# Tuning a helical minibinder against a response regulatory domain

The target is a response regulatory domain-containing protein: MASSFRPRPVDNKPIVLVIEDEPVLRIDIVDMLEDDGFGVVEATSVENAIAILETRLDIRIVYMDLDMPRGVDGVKIAAAIRDRWPPIEIVLTASRVDGARIQLPVRAKFFAKPIDPIQVISAVRTFAENP

The starting binder is an 88-residue design with three helices: SIEEERREIRRQLKKLKDAVEDLNEKLKGGPNKELLAQLEIVKKIVERKLKRLAENKDVENKEFYQKIKKQLEELKKELEKAIEKAKQ

Here is the predicted structure of the unmutated complex.
């Protein structure tokens, strides 16, 4: 099955929580992560993501799109996740070109859109290998 | 199991079909750069799925995979038409 339409089985790789409300972008990142063997849990809102984190103890990495709907401060949410679940590693994406001014949680990585799949997957692999 | 795999493949195909249907509906309101970019992303995803199916040697699922391949090929043609329309 390793090369079939279905994503590879998840062995020894951590579960990634993807927080993305835009369906096409969510399908894209989920497909890329599953193709590399990661298990993925999807959240379309911050509220949904928090509910998942409260019930899933096996999530080690959070991928979050900072371009969330009005009223959501993605950086503050990332910091809150770090504070509440300290072992979780955080990957952030946004369309803004001045991403260097964003205050990032410790061990967070930032990628400007359009995302480069190779760089994003490499960062997720690095987090998975160096918990 | 084979049945769990088939169920997951059908779920993923449905998500792609729903995304294409939504994008085609939005295209009726006129093309824009965001719609074109989204169409290109979905096409890239479909192409990756087709590549994975072509690499699969599972004879037990051969008929099922051929059915899925046909549906993905049809979806790719729909995407190509939508992309051309979005460029105009």
């Amino acid at each position: 099955m390793a090369s079939s339409f279905r994503p590879r089985p998840v062995d020894n790789k951590p579960i990634v929580l993807v927080i993305e409300d835009e369906p096409v972008l969510r399908i894209d990142i989920v497909d890329m992560l599953e193709d590399d063997g990661f298990g993925v849990v999807e959240a379309t809102s911050v509220e949904n993501a928090i509910a998942i984190l409260e019930t899933r103890l096996d999530i080690r990495i959070v991928y979050m799109d900072l371009d969330m709907p009005r009223g959501v401060d993605g950086v503050k949410i990332a910091a809150a996740i770090r504070d509440r679940w300290p072992p979780i590693e955080i990957v952030l994406t946004a369309s803004r070109v001045d991403g260097a001014r964003i205050q990032l949680p410790v061990r967070a990585k930032f990628f400007a859109k359009p995302i480069d799949p190779i760089q994003v997957i490499s960062a997720v692999r690095t987090f998975a290998e160096n918990p | 199991s084979i049945e769990e795999e088939r169920r997951e493949i059908r779920r993923q195909l449905k998500k792609l079909k729903d995304a294409v249907e939504d994008l085609n509906e939005k295209l009726k309101g006129g093309p824009n750069k965001e719609l074109l970019a989204q169409l290109e992303i979905v096409k890239k995803i479909v192409e990756r799925k087709l590549k994975r199916l072509a690499e699969n040697k599972d004879v037990e699922n051969k008929e099922f995979y051929q059915k899925i391949k046909k549906q993905l090929e049809e979806l790719k043609k729909e995407l190509e038409k939508a992309i051309e329309k979005a460029k105009q």

The site centres on a target helix that presents hydrophobic V24 and I27 beside an acidic stripe of D28, D31 and D35, with F5 contributed by the target's N-terminal loop. Binder helix 2 lays I41, V42 and I45 against the hydrophobic patch and meets the acids with K44, R48, K49 and R52. All three binder helices touch target F5.

The structures and effects described here come from a structural model, so they are plausible predictions that no experiment has checked. Each mutant is built on the baseline, the best design so far, and compared with it. Residues belong to the binder unless marked as the target's.

## Helix 2 and the acidic stripe

Q12F/I45K/N56K is predicted to weaken binding greatly. In the baseline, Q12 rests on target F5, N56 on target S4, and I45 on target I27, D28 and D31. The mutant cannot be placed reliably, so its contacts are unknown. Burying a lysine where isoleucine sat is one plausible cost.

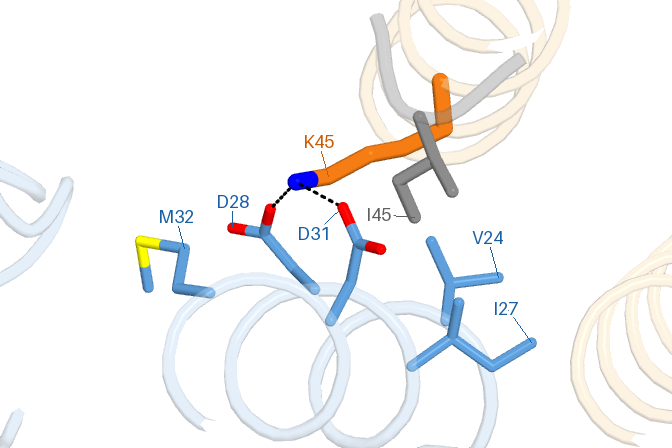
I45K beside target I27, D28 and D31, with the old side chain gray, the new one orange and target residues blue. The close-ups each come from a single predicted structure, whose polar contacts are dashed; a bond that most other predictions lack is treated as absent in the text.

K49R/E63P/K85E is predicted to bind worse. R49 keeps the lysine's contact with target F5 and salt bridge to target D31, but Q38 leaves target V24 and R52 stops packing against target D35. Neither helix 3 position holds the target, although a proline there could disturb the fold.

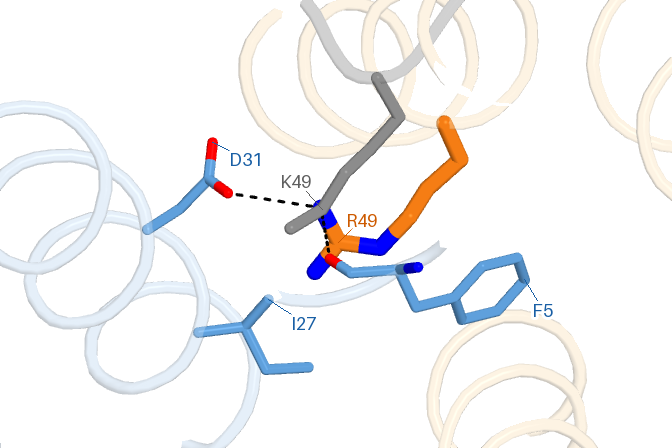
K49R with target F5, I27 and D31.

K49M/R52K/L53I is predicted to be very damaging, and no dependable complex emerges. Methionine cannot reproduce the K49 salt bridge to target D31, lysine may not span target D31 and D35 as R52 does, and isoleucine reshapes a contact with target F5. Any of these could contribute.

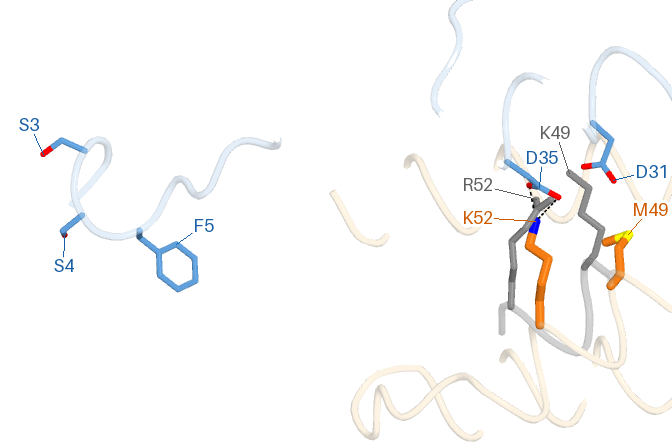
R52K and K49M with target F5, D31 and D35.

Q12S/L39F/R52F is predicted to be tolerated, leaving binding about unchanged. The binder shifts, and F52 trades the arginine's bridges to target D31 and D35 for packing against target F5 and R6. S12 hydrogen-bonds to the backbone of target S3, while F39 stays off the interface. Gains seem to offset losses, and the starting design remains the baseline.

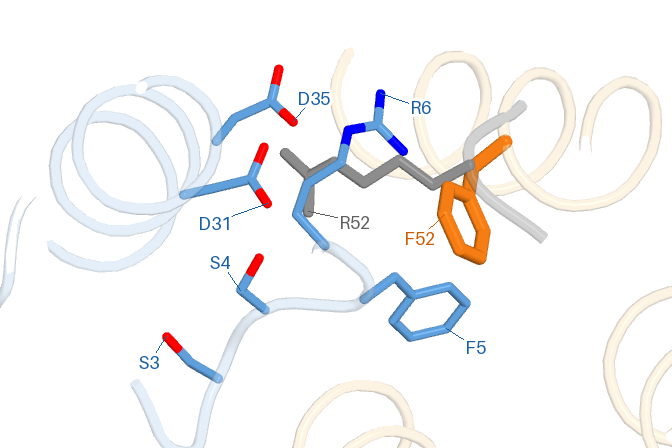
R52F with target F5, R6, D31 and D35.

With E8D/I41A/R48N, the design is predicted to bind far worse. Its placement is uncertain, but every substitution shortens a contacting side chain: E8 lay against target R6, I41 covered target V24 and D28, and R48 paired with target D28 and D31. Lost packing and lost charge are both reasonable suspects.

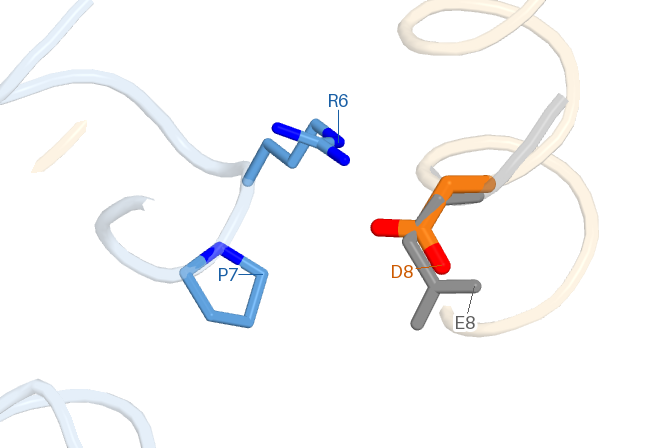
E8D overlaid on the baseline pose, near target R6 and P7.

K44E/K49M/N56E is predicted to weaken binding severely, again without a trustworthy pose. It removes lysines that bridged to target D28 and D31 and adds glutamates, one replacing the asparagine against target S4. Repulsion from the acidic surface is a likely explanation.

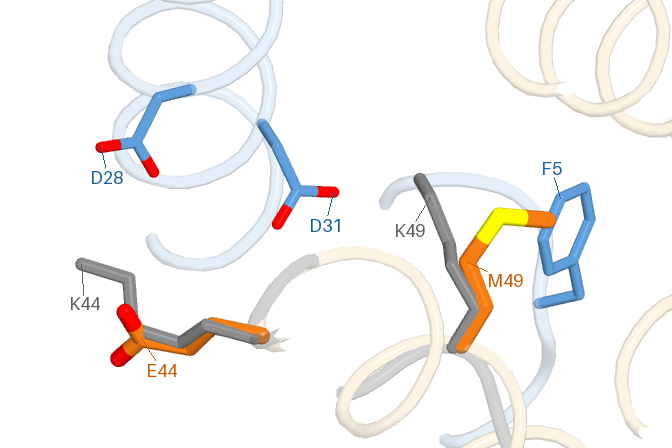
K49M and K44E overlaid on the baseline pose, with target F5, D28 and D31.

## Helix 1 and the target's N-terminal loop

L13F/K15R/R52Q is predicted to strengthen binding. Q52 gives up the arginine's salt bridges, lying instead against target F5 and R6 and hydrogen-bonding to target D35. Where K15 paired with target E42, R15 covers target I27 and reaches target D31 and E34. F13 makes no lasting contact. As the binder shifts, E5 and I9 meet target S4, and Q38 hydrogen-bonds to target E22. The benefit may lie in this overall reseating, and all three mutations enter the baseline.

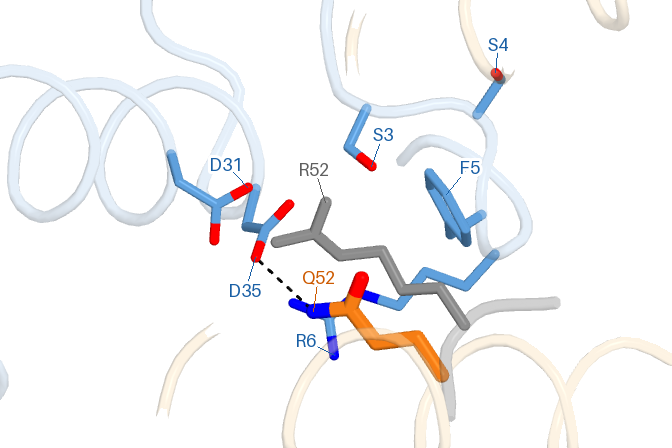
R52Q with target F5, R6, D31 and D35.

Q12S/I41R/Q52F is predicted to be highly damaging. Position 12 loses its hydrogen bond to target S3, and position 52 its bond to target D35, although the new ring reaches target P7. R41 bridges to target D28 but abandons target V24. The binder shifts, and the new contacts apparently fail to replace the old.

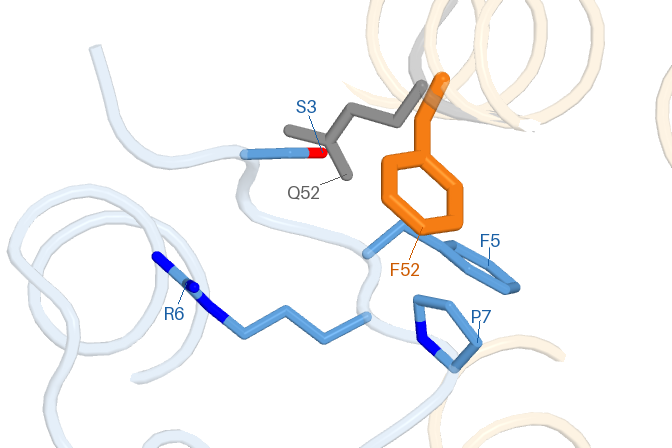
Q52F with target F5, R6 and P7, the baseline binder overlaid on the mutant's pose.

L23Y/K49N/I68L is predicted to bind much worse, with no well-defined complex. K49 had bridged to target D31 and D35 while leaning on target F5, which a short, neutral asparagine is unlikely to match. Tyrosine may also crowd target V24, where L23 sat, whereas I68 only grazed target F5.

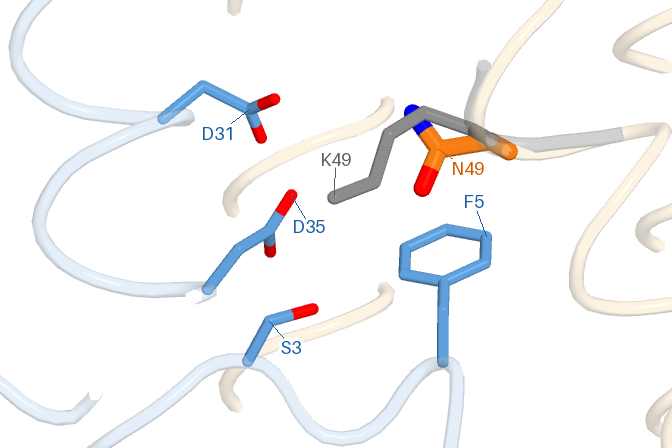
K49N overlaid on the baseline pose, with target F5, D31 and D35.

R11N/L53N is predicted to weaken binding. The salt bridge from R11 to target E34 disappears, as does the light touch of L53 on target F5. Neither asparagine finds a stable partner, so the losses appear to go uncompensated.

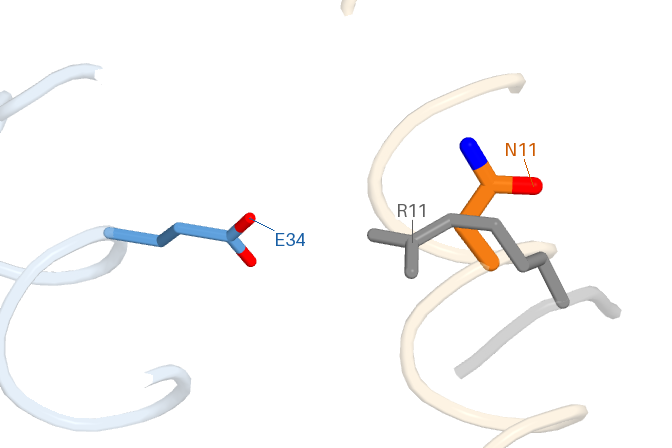
R11N with target E34.

R15K/Q52R/N61D is predicted to be damaging. Positions 15 and 52 revert to their original residues and salt bridges, K15 with target E42 and R52 with target D31 and D35, while D61 is off the interface. The contacts gained with target S4 and E22 vanish, suggesting that R15 and Q52, singly or together, supported the reseating.

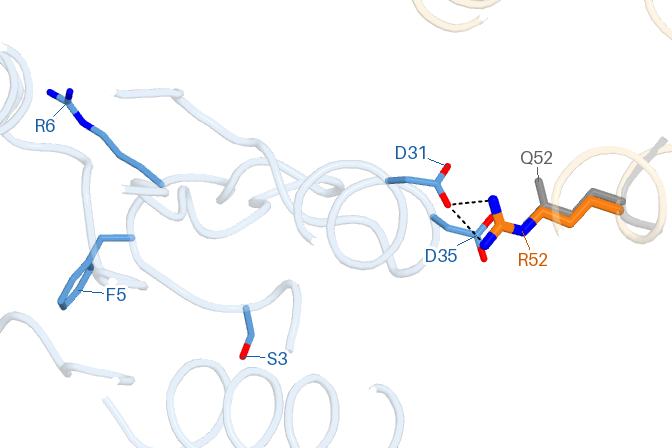
Q52R with target F5, R6, D31 and D35.

## The hydrophobic patch around target V24

Q12S/I41R, this time with Q52 retained, is predicted to bind far worse. S12 again loses the hydrogen bond to target S3, and R41 exchanges target V24 for a bridge to target D28. Since Q12S appeared in a tolerated mutant, albeit on an earlier baseline, I41R is the likelier cause. An ion pair seems a poor substitute for nonpolar packing here.

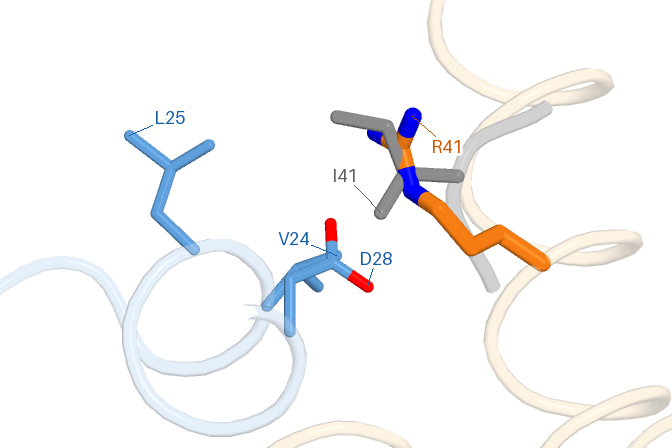
I41R with target V24, L25 and D28.

Q38L/K44R is predicted to be advantageous. Leucine forfeits the glutamine's hydrogen bond to target E22 but spreads over target E22, V24 and L25. Position 44 has no persistent contact just before or after the change, and R15 switches from target E34 to target E42. Broader hydrophobic cover is a plausible reason, though the mutations are not tested separately. Both are carried forward.

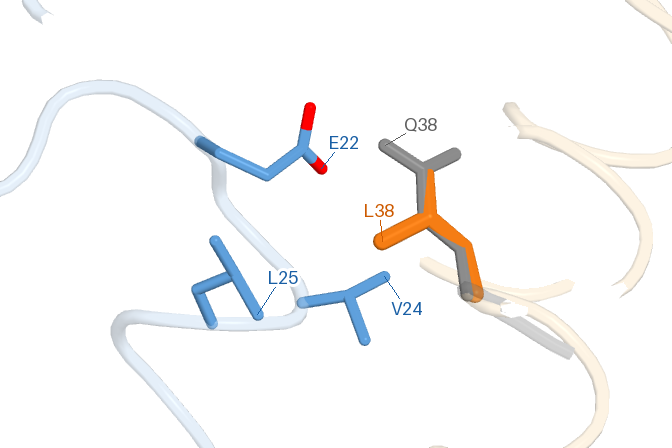
Q38L with target E22, V24 and L25.

I9S/R15K/I45R is predicted to weaken binding. S9 only brushes target F5, which isoleucine covered, and K15 loses target I27. R45 pairs with target D28, while in the shifted pose R48 leaves target D28 and D31 for target D35. The added arginine seems to displace its neighbour from the acids.

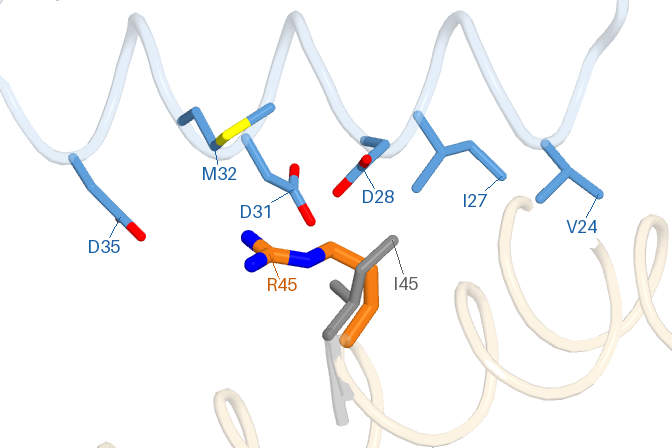
I45R with target I27, D28, D31 and D35.

With I41V/V42G/K49R, the design is predicted to bind better. V41 keeps target V24 and D28 and adds target L25, while G42 nearly lets go of target V24. On helix 1, L16 now reaches target I27, and A19 target P23 and V24, so trimming side chains may let the helices settle closer. R49 holds target F5 and D31 but drops the bridge to target D35. K49R also appeared in an unfavorable mutant, leaving its own contribution unclear. All three join the baseline.

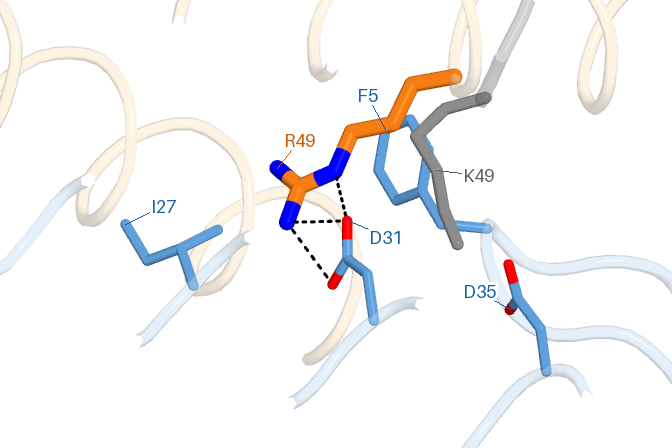
K49R with target F5, I27, D31 and D35.

G42Y/L72G is predicted to be severely damaging. Tyrosine restores packing against target V24, but the binder shifts and R15 and L16 come away from target I27, as though propped off by the ring. G72 loses target F5 and may also destabilize helix 3.

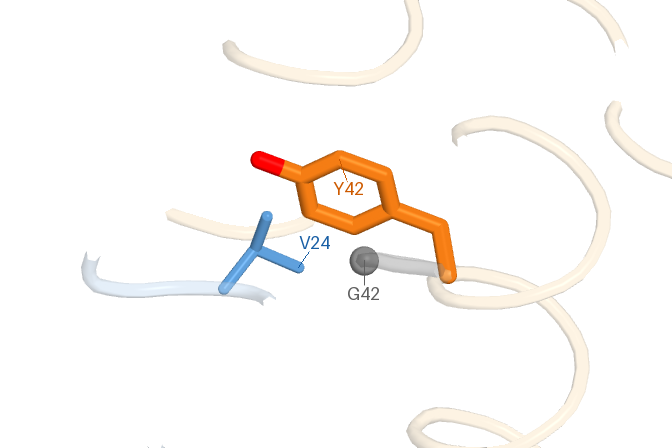
G42Y with target V24.

## The charged border of the patch

A19F/K26N/R48K is predicted to bind worse, and it adopts a different pose. F19 meets target E22 and V24 where alanine met target P23 and V24, and N26 loses the salt bridge to target E22. K48 pairs with target D35 in place of target D28 and D31, so keeping the charge need not preserve the geometry.

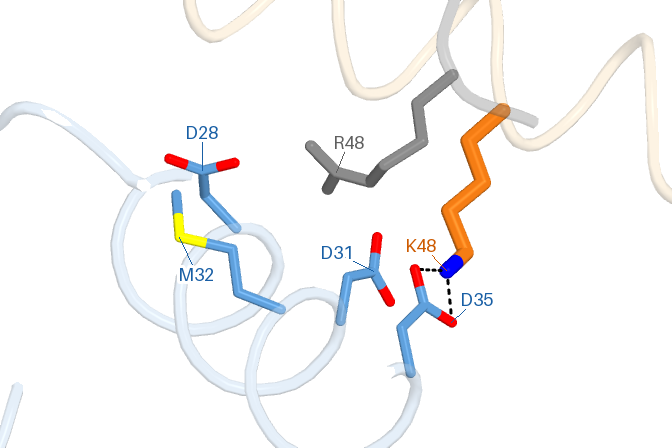
R48K with target D28, D31 and D35.

G42L/R48M/Y65G is predicted to weaken binding. Methionine surrenders the bridges to target D28 and D31 and finds no replacement. L42 touches target V24, but A19 lifts off target P23 and V24, and V41 off target L25, again suggesting that bulk at 42 obstructs its neighbours. Position 65 lies outside the interface, so any effect there is probably indirect.

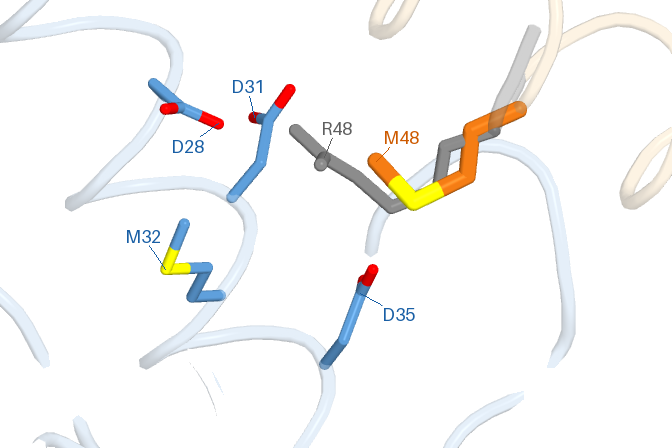
R48M with target D28, D31 and D35.

L38F/I45M/R49E is predicted to be damaging. M45 keeps the isoleucine's partners, but F38 loses target V24. E49 gains hydrogen bonds to target S3 and S4 while putting negative charge beside target D31, the arginine's former partner. The bridges from R44 to target D28 and from R48 to target D31 also break, consistent with a disrupted charge network.

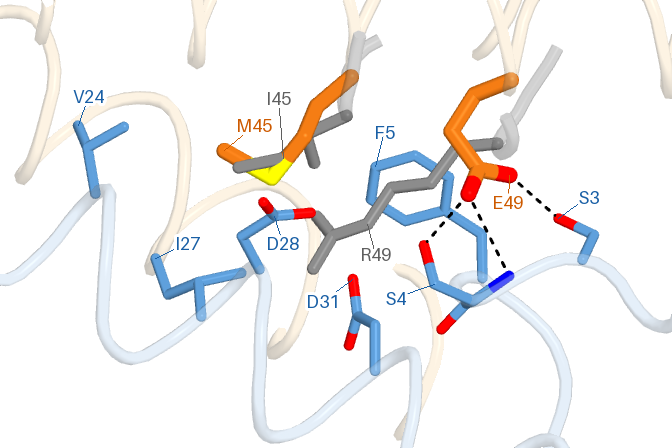
I45M and R49E with target S3, S4, F5, V24, I27, D28 and D31.

## The whole interface

The best design carries L13F/K15R/Q38L/I41V/V42G/K44R/K49R/R52Q and is predicted to bind far better than the start, through a confidently modelled interface: SIEEERREIRRQFKRLKDAVEDLNEKLKGGPNKELLALLEVGKRIVERRLKQLAENKDVENKEFYQKIKKQLEELKKELEKAIEKAKQ

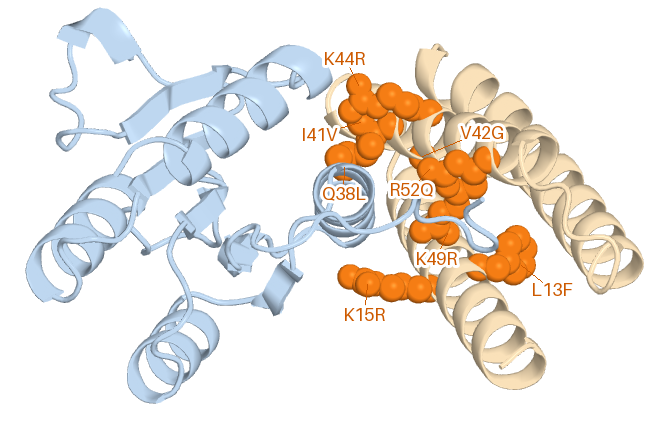
The final complex, with the target pale blue, the binder pale orange and side chains that differ from the start as orange spheres.

The predictions favor aliphatic cover for target V24, L25 and I27, supplied by L38, V41 and I45 with help from L16, A19 and L23. A small residue at 42 appears to leave room for that fit. Target F5 wants its own enclosure, formed by I9, L53, I68 and L72 together with Q12, R49 and Q52.

Along the acidic stripe, the predictions favor long, basic side chains: R44 for target D28, R48 for target D28 and D31, and R49 for target D31. At the edges, K26 pairs with target E22, and R15 with target E42 while covering target I27. Position 52 suits a neutral glutamine that links target F5 and D35.

Because the mutations came in groups, these preferences are inferences. They argue against positive charge at 41 or 45, bulk at 42, stripping side chains from around target F5, and neutral or acidic residues in place of the bases at 48 and 49.